# Shaping a helical minibinder against a head-tail adaptor protein

A surface that mixes oily and charged side chains poses an awkward chemical problem. A binder has to cover the hydrophobic groups while leaving each nearby charge either a partner or access to water. Our target, a head-tail adaptor protein from Alphaproteobacteria, offers such a surface, built from helices, strands and loops.

Target sequence: MNAFAAGINAIFADPNMARAALHRAGGAGDGAPVRVIFRAPDRIANWNEGRFVTDTIFIDVRVSDVAVLSTGDTFEIDGDLFEVRSDPVRDRERLCWAAEVREL

The starting design is a 93-residue minibinder that meets the target with its first two helices.

Starting sequence: SIKELKKKIASYKKNILLLKDAFDEAKKNLESKEDPEKNLRVMKYALDLMQISFKKLKKFHKKGLISDKEFKKYEKIVKERAKNVKIAEKILN

Predicted complex (target, then binder):
Amino acid sequence: MNAFAAGINAIFADPNMARAALHRAGGAGDGAPVRVIFRAPDRIANWNEGRFVTDTIFIDVRVSDVAVLSTGDTFEIDGDLFEVRSDPVRDRERLCWAAEVREL
Amino acid sequence: SIKELKKKIASYKKNILLLKDAFDEAKKNLESKEDPEKNLRVMKYALDLMQISFKKLKKFHKKGLISDKEFKKYEKIVKERAKNVKIAEKILN
Repeated sequence: MNAFAAGINAIFADPNMARAALHRAGGAGDGAPVRVIFRAPDRIANWNEGRFVTDTIFIDVRVSDVAVLSTGDTFEIDGDLFEVRSDPVRDRERLCWAAEVREL
Repeated sequence: SIKELKKKIASYKKNILLLKDAFDEAKKNLESKEDPEKNLRVMKYALDLMQISFKKLKKFHKKGLISDKEFKKYEKIVKERAKNVKIAEKILN
């Protein structure tokens, strides 16, 4: 196992970095348990004369846990539902998906 | 509790060091011209995760829970690798 794979697996196992979630393809079914990195961005998006607060949420999940991630998939984290929005990461690099989600 | 905060600090430090090793392996592969675009993506993602962990350490440092010397150690690890990504991006573009 190379250093990147080992590092990623350790990060996703660390409860300070990753959380337990249920992934549902198309938002349907019982869900598969996965580990995710939940990212709520800071309120910072600077343009022109000021800042605006963004509520954009991103979720990282390993490709080994979710081989295909699509718009309309959902993640359930502690009972809260998040839907993968348009333009999920198209990166087919075998390691991780990063997806913009919205809370339902 | 202080005990839980110290465990979190240790975890974030460990994560940065693991990601540093992953970054450095990809950098070596890029320098040997093995699939440089792939290795740059690995470097960027490892750096991104380092920065998440480092933001947490920065908060603890502001609270006085990490010495300036220790904080600067991890700050240097992250900052040097951010520069390495910028350099690699320019070379491949």

All structures and effects described here come from a predictive model and may not reflect real binding. Each round is compared with the reference, the best design so far, and changes always refer to the binder.

## The two contact helices

Round 1 combines E25L in helix 1 with D48G and I52M in helix 2. This sequence is predicted to bind much more loosely. In the reference, binder Glu25 hydrogen-bonds to the backbone of target Ala3, Asp48 forms a salt bridge with target Arg39, and Ile52 lies against target Met17 and Arg39. Leucine and glycine cannot supply those polar side-chain contacts, and glycine tends to loosen a helix. The model finds no reliable placement, so the causes cannot be separated.

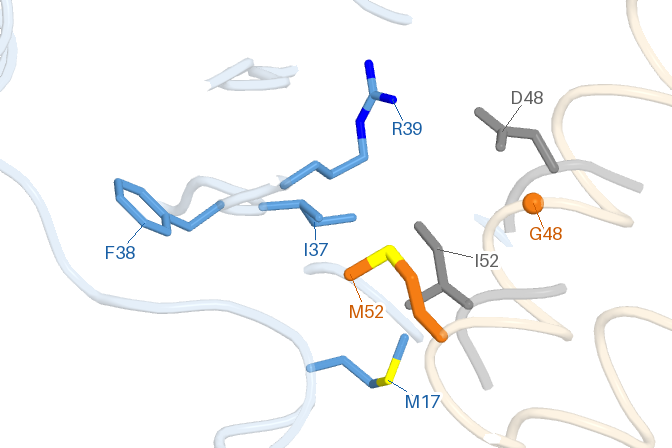
I52M and D48G near target Met17, Ile37 and Arg39, with old side chains gray, new ones orange and target residues blue. Each close-up shows one of several predicted models, with close polar atoms joined by dashes; the text follows the consensus of the predictions, so the two can differ.

Round 2 makes S11T and N15F in helix 1 and D48A in helix 2. The predicted effect on binding is strongly negative, with no dependable complex. In the reference, binder Ser11 hydrogen-bonds to target Asp14 and Asn16, while Asn15 bonds to that same aspartate and rests on target Ile11. Threonine keeps a hydroxyl, but phenylalanine puts a bulky ring beside a charge, and alanine cannot pair with target Arg39. Either loss of polarity could matter.

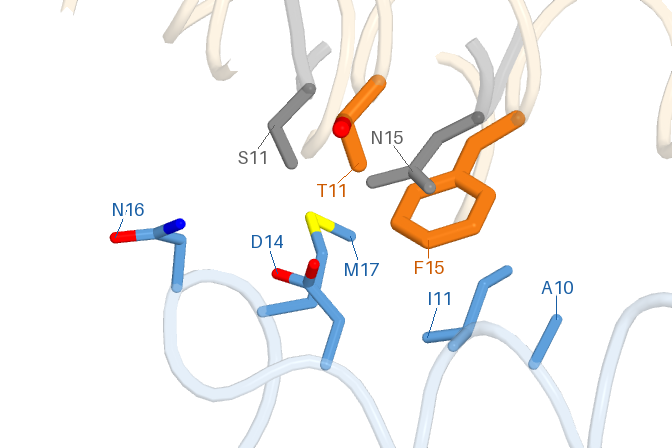
N15F and S11T near target Ile11, Asp14 and Asn16.

Round 3 brings L18R and A22L in helix 1, with K38E and D48S in helix 2. Predicted affinity worsens. Binder Arg18 rests on target Ala10 and Ile11, and Leu22 reaches target Gly7 as well as Phe4. However, Glu38 brings a negative charge near target Glu93, and Ser48 only grazes target Arg39. Binder Glu25 also loses target Ala3, and Tyr45 loses target Phe4, so the larger residue at 22 may be nudging neighboring contacts apart.

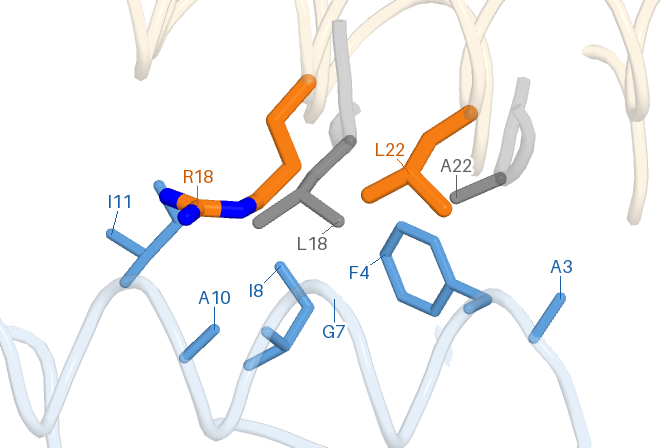
A22L and L18R near target Phe4, Gly7, Ala10 and Ile11.

## Around target Phe4 and the strands beyond it

Round 4 pairs A22D in helix 1 with A46L in helix 2. It would seem that they leave predicted affinity far lower, and no convincing arrangement emerges. In the reference, binder Ala22 sits against target Phe4, while Ala46 makes no lasting contact. An aspartate facing that ring would probably lose water without gaining a partner, though the added bulk of leucine may also contribute.

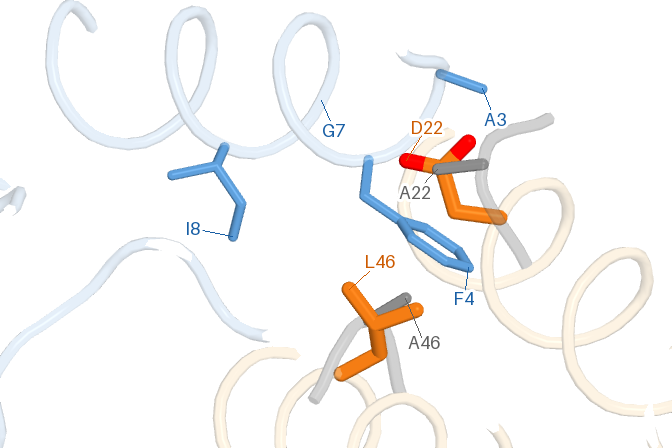
A22D and A46L near target Ala3, Phe4, Gly7 and Ile8.

Round 5 changes helix 2 with R41I, Y45L, D48N and I52K. This sequence is expected to bind far more loosely, and its placement is uncertain. In the reference, binder Tyr45 lies against target Phe4, Ile8, Asp60 and Cys96 and hydrogen-bonds to the aspartate. Leucine offers neither the ring nor the hydroxyl. The other changes remove a positive charge near target Asp91 and Glu93, and plausibly replace attraction to target Arg39 with repulsion.

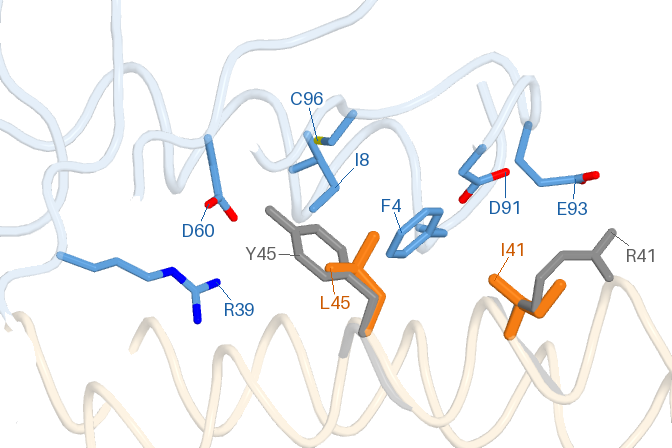
Y45L and R41I near target Phe4, Asp60, Asp91 and Glu93, with the variant laid onto the earlier design's pose.

Round 6 introduces Y12L and A22Y in helix 1 and Y45M in helix 2. The computed effect is strongly negative, again without a trustworthy complex. Leucine shortens the side chain that lies on target Asn16 and Met17, while tyrosine at 22 may crowd target Phe4. Methionine at 45 is hydrophobic but cannot replace tyrosine's hydrogen bond to target Asp60.

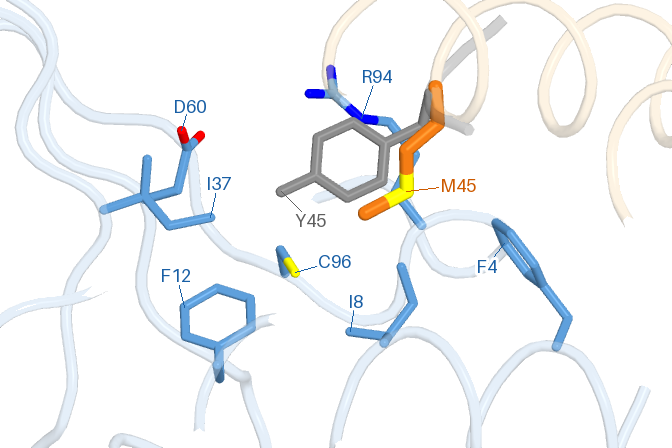
Y45M near target Phe4, Ile8, Asp60 and Cys96.

## The edges of the site and the Asp14 to Met17 loop

Round 7 makes K8L and Y12W in helix 1, plus L49I and K55R in helix 2. Predicted affinity worsens sharply, and the model cannot settle on a placement. In the reference, binder Lys8, Leu49 and Lys55 only brush the target, so their contacts explain little. Tryptophan may be too large beside target Asn16 and Met17, or isoleucine's branch near the backbone may disturb helix packing.

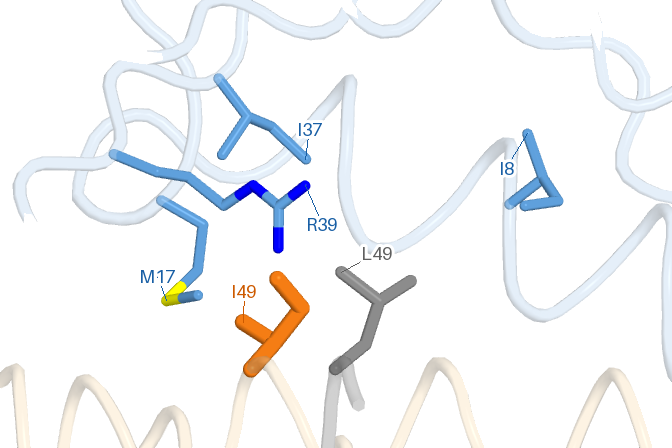
L49I near target Ile8, Met17, Ile37 and Arg39.

Round 8 combines K8R and E25V in helix 1 with S53A in helix 2. These appear to leave predicted affinity about where it was. Binder Arg8 and Ala53 turn glancing contacts into firmer ones with target Asn16 and Met17, respectively. Valine at 25 gives up the hydrogen bond to target Ala3 and scarcely reaches it. Gains and losses may cancel, and the reference stays.

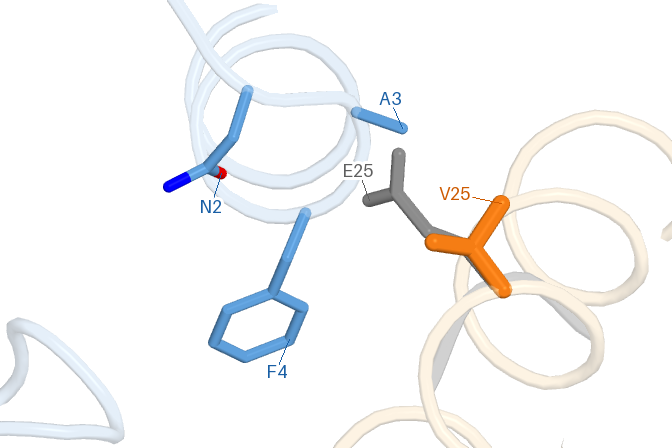
E25V near target Asn2, Ala3 and Phe4.

Round 9 makes Y12F and K28D in helix 1, D48S in helix 2 and L65E in a loop. The sequence is predicted to bind with roughly unchanged tightness, and is not kept. Binder Phe12 still covers target Asn16 and Met17, and positions 28 and 65 remain out of contact. Ser48 hydrogen-bonds to target Arg39, so a salt bridge there is not indispensable. Binder Arg41 gains one with target Asp91, perhaps compensating, while Ser11 loses its bond to target Asn16.

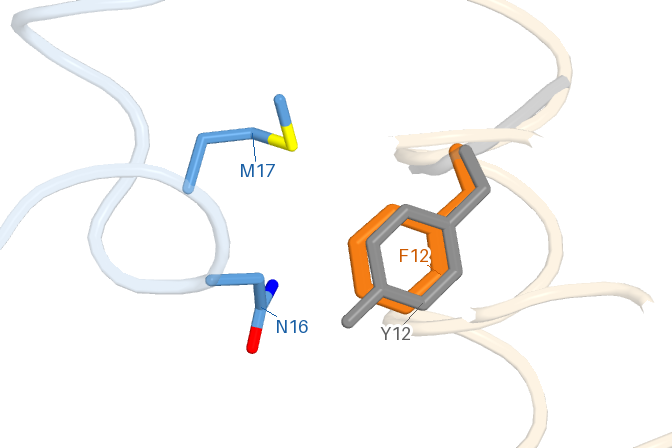
Y12F beside target Asn16 and Met17.

Round 10 places N15W and E25Y in helix 1. Their modelled effect on binding is strongly negative, with no credible complex. Both put large rings where the reference has polar side chains bonding to target Asp14 and the target Ala3 backbone. Since round 8 tolerates losing the latter bond, bulk or the loss at 15 seems the likelier explanation.

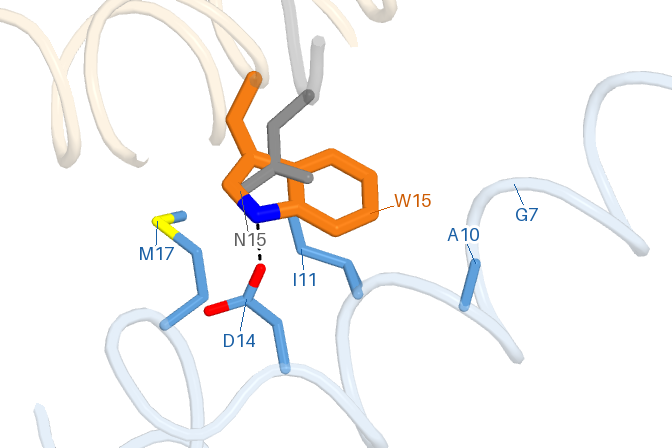
N15W near target Ala10, Ile11, Asp14 and Met17.

Round 11 makes S53A and K59H in helix 2. Predicted affinity improves, and this design becomes the reference. Binder Ala53 settles against target Met17, which serine only grazes. Alanine suits both a helix and a nonpolar neighbor, while neither residue at 59 makes steady contact. S53A is therefore the more obvious explanation, although it is not tested alone and also appears in the neutral round 8.

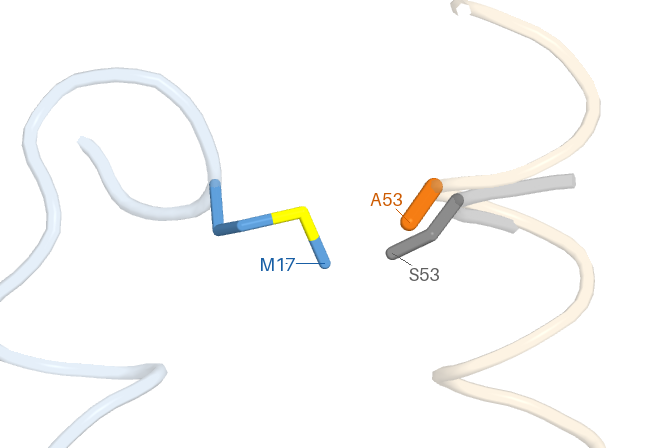
S53A beside target Met17.

## Along the target's N-terminal helices and acidic patch

Round 12 combines L18F and E25A in helix 1 with D48S in helix 2. It would seem that they leave predicted affinity much lower. Binder Phe18 loses leucine's light touch on target Ala10, and Ala25 no longer holds target Ala3. Ser48 hydrogen-bonds to target Arg39, and Ile52 gains contact with that arginine. Helix 1 may be losing its grip, but these contacts do not fully explain so large a drop.

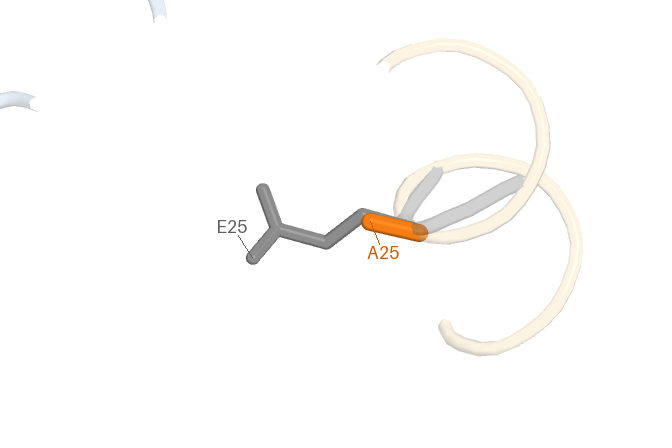
E25A, with the old binder laid onto the new pose and no target residue close enough to be drawn.

Round 13 makes Y12F in helix 1 and R41H, Y45H and D48E in helix 2. This sequence is predicted to bind much more loosely and has no reliable placement. In the current reference, binder Tyr12 bonds to the backbone of target Asn16, and Arg41 pairs with target Asp91. Phenylalanine lacks the hydroxyl, and histidine is shorter than arginine and mostly uncharged. Histidine at 45 probably fills tyrosine's space poorly, while glutamate at 48 keeps the charge but alters its reach.

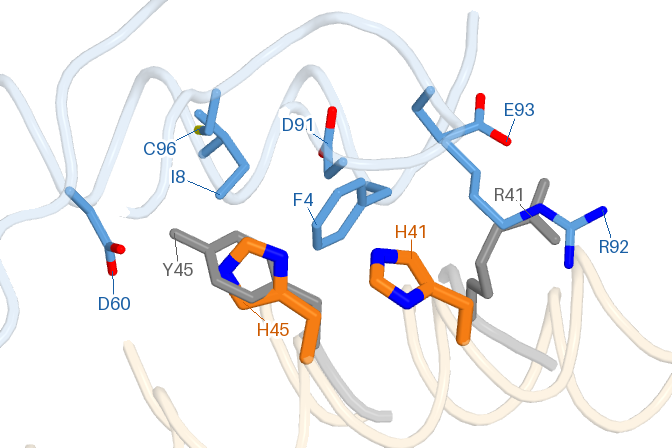
Y45H and R41H near target Phe4, Asp60, Asp91 and Glu93.

Round 14 introduces L18I and A22K in helix 1. The expected effect is strongly negative, and the complex becomes uncertain. Binder Leu18 only skims target Ala10 in the reference, whereas Ala22 fits against target Phe4. Leucine, aspartate, tyrosine and now lysine at 22 all accompany predicted losses. That suggests a shortage of room, though each comes with other changes.

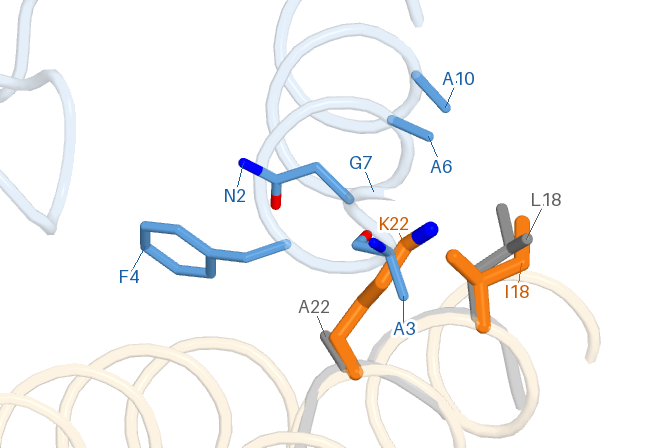
A22K and L18I near target Phe4, Gly7 and Ala10, with the variant laid onto the earlier design's pose.

## The Met17 and Glu93 loops

Round 15 brings Y12L and N15D in helix 1, V42E in helix 2 and I66L in a loop. Predicted affinity improves, and all four changes pass into the reference. Binder Leu12 retains contact with target Asn16 but loses the hydrogen bond and its contact with target Met17. Asp15 stays on target Ile11, trading a hydrogen bond to target Asp14 for a like-charge approach. Glu42 keeps contact with target Phe4 but loses target Glu93, and position 66 remains out of contact.

These local effects do not explain the gain, and binder Ser11 also loses its bond to target Asn16. Elsewhere, however, binder Lys8, Leu49 and Lys56 now rest on target Asn16, Ile11 and Met17, respectively. A smaller residue at 12 may let the helices seat more closely, although Y12L does not rescue round 6.

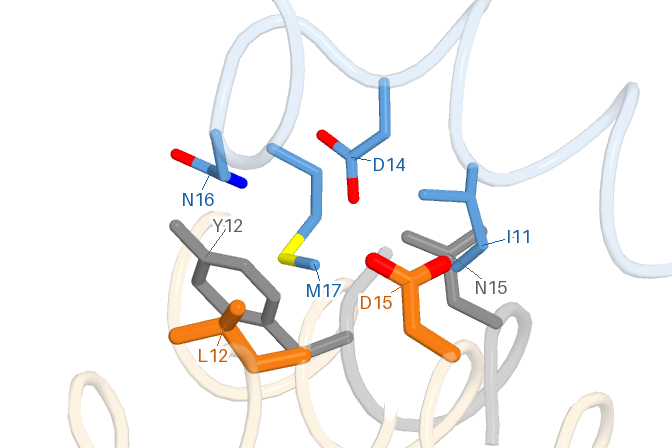
N15D and Y12L near target Ile11, Asp14, Asn16 and Met17.

Round 16 alters helix 2 with K38R, A46Y, A53L and K55M. These appear to leave predicted affinity far lower. Each gains contact: binder Arg38 forms a salt bridge with target Glu93, Tyr46 meets target Phe4, Leu53 reaches target Asn16 as well as Met17, and Met55 finds target Ile44. Yet the binder shifts. Binder Asp15 moves from target Ile11 toward Asn16 and Met17, Ser11 swaps target Asp14 for Asn16, and Lys8 loses target Asn16. Replacing small alanines may wedge the helices out of their better position.

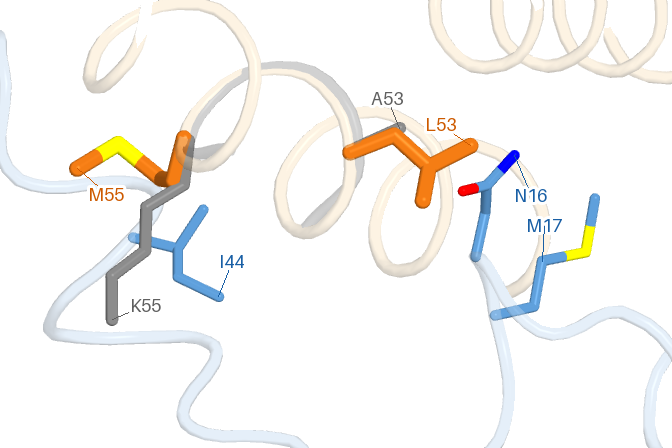
A53L and K55M near target Asn16, Met17 and Ile44, with the old binder laid onto the new pose.

Round 17 makes D35L in a loop, with K38A and E42Q in helix 2. The sequence is predicted to bind more tightly and becomes the reference. Binder Leu35 makes no steady contact but removes a negative charge near target Glu93, which Ala38 still touches. Gln42 keeps contact with target Phe4 and adds both packing and a backbone hydrogen bond at target Glu93, since its amide can donate where glutamate cannot.

Binder Glu25 also gains a bond to the target Phe4 backbone, and Asp15 settles against target Asp14, while Arg41 loses some packing on target Asp91. Less repulsion and better hydrogen bonding plausibly work together.

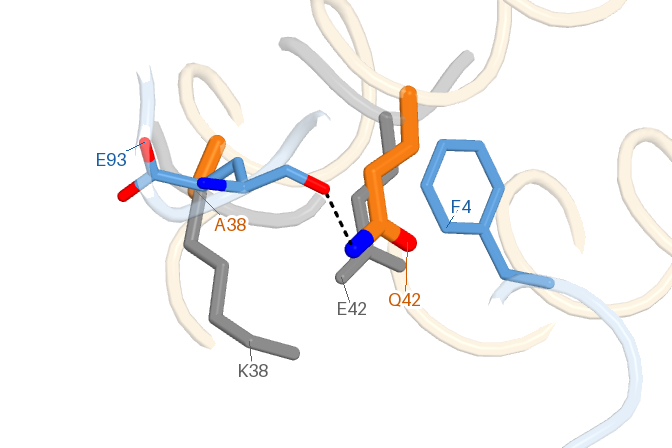
E42Q and K38A near target Phe4 and Glu93.

Round 18 pairs D15F in helix 1 with Q42V in helix 2. The predicted effect is strongly negative, with no dependable placement. Valine cannot make glutamine's bond to the target Glu93 backbone, but earlier references tolerate valine here. Suspicion falls more on the ring beside target Ile11 and Asp14, echoing rounds 2 and 10.

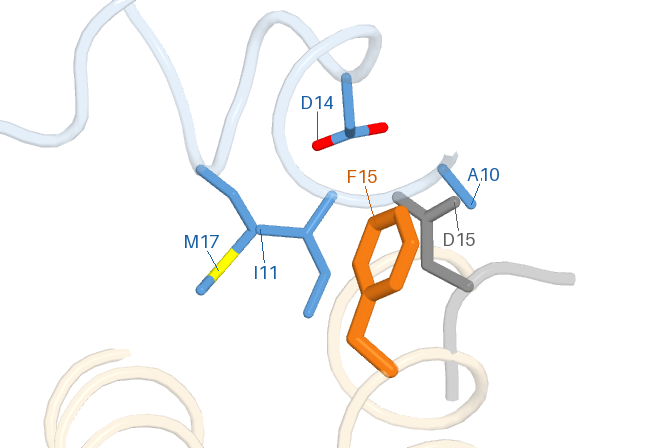
D15F near target Ala10, Ile11, Asp14 and Met17.

## What this target wants from a binder

The best design is that of round 17, predicted to bind far better than the start through a confidently modelled interface. It carries Y12L, N15D, D35L, K38A, V42Q, S53A, K59H and I66L.

Final sequence: SIKELKKKIASLKKDILLLKDAFDEAKKNLESKELPEANLRQMKYALDLMQIAFKKLKHFHKKGLLSDKEFKKYEKIVKERAKNVKIAEKILN

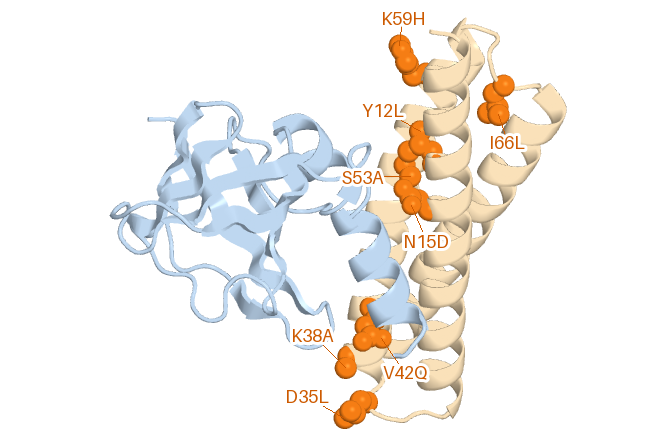
The whole final complex, with the target pale blue, the binder pale orange and side chains that differ from the start as orange spheres.

Because changes always come in groups, these preferences are inferences. At the center, the predictions favor binder Tyr45, whose ring lies among target Phe4, Ile8, Arg94 and Cys96 while its hydroxyl bonds to target Asp60. They favor small alanines at binder positions 22 and 53, against target Phe4 and Met17, and probably at 46. Binder Leu19 and Leu49 cover target Ile11, while Ile52 and Lys56 help cover target Met17.

Around that core, the predictions favor well-placed polar groups. Binder Arg41 pairs with target Asp91 and Glu93, Gln42 bonds to the target Glu93 backbone, and Glu25 bonds to the backbone of target Ala3 and Phe4. Binder Asp48 pairs with target Arg39, though serine can be tolerated. By target Asp14 and Asn16, the favored binder residues are serine at 11, leucine at 12 and a compact polar side chain at 15.

The predictions disfavor aromatic rings at binder position 15, larger residues at 22, 46 and 53, replacement of Tyr45, and acidic side chains at 35 or 38 near target Glu93. Extra contacts seem to help only when both helices can stay seated.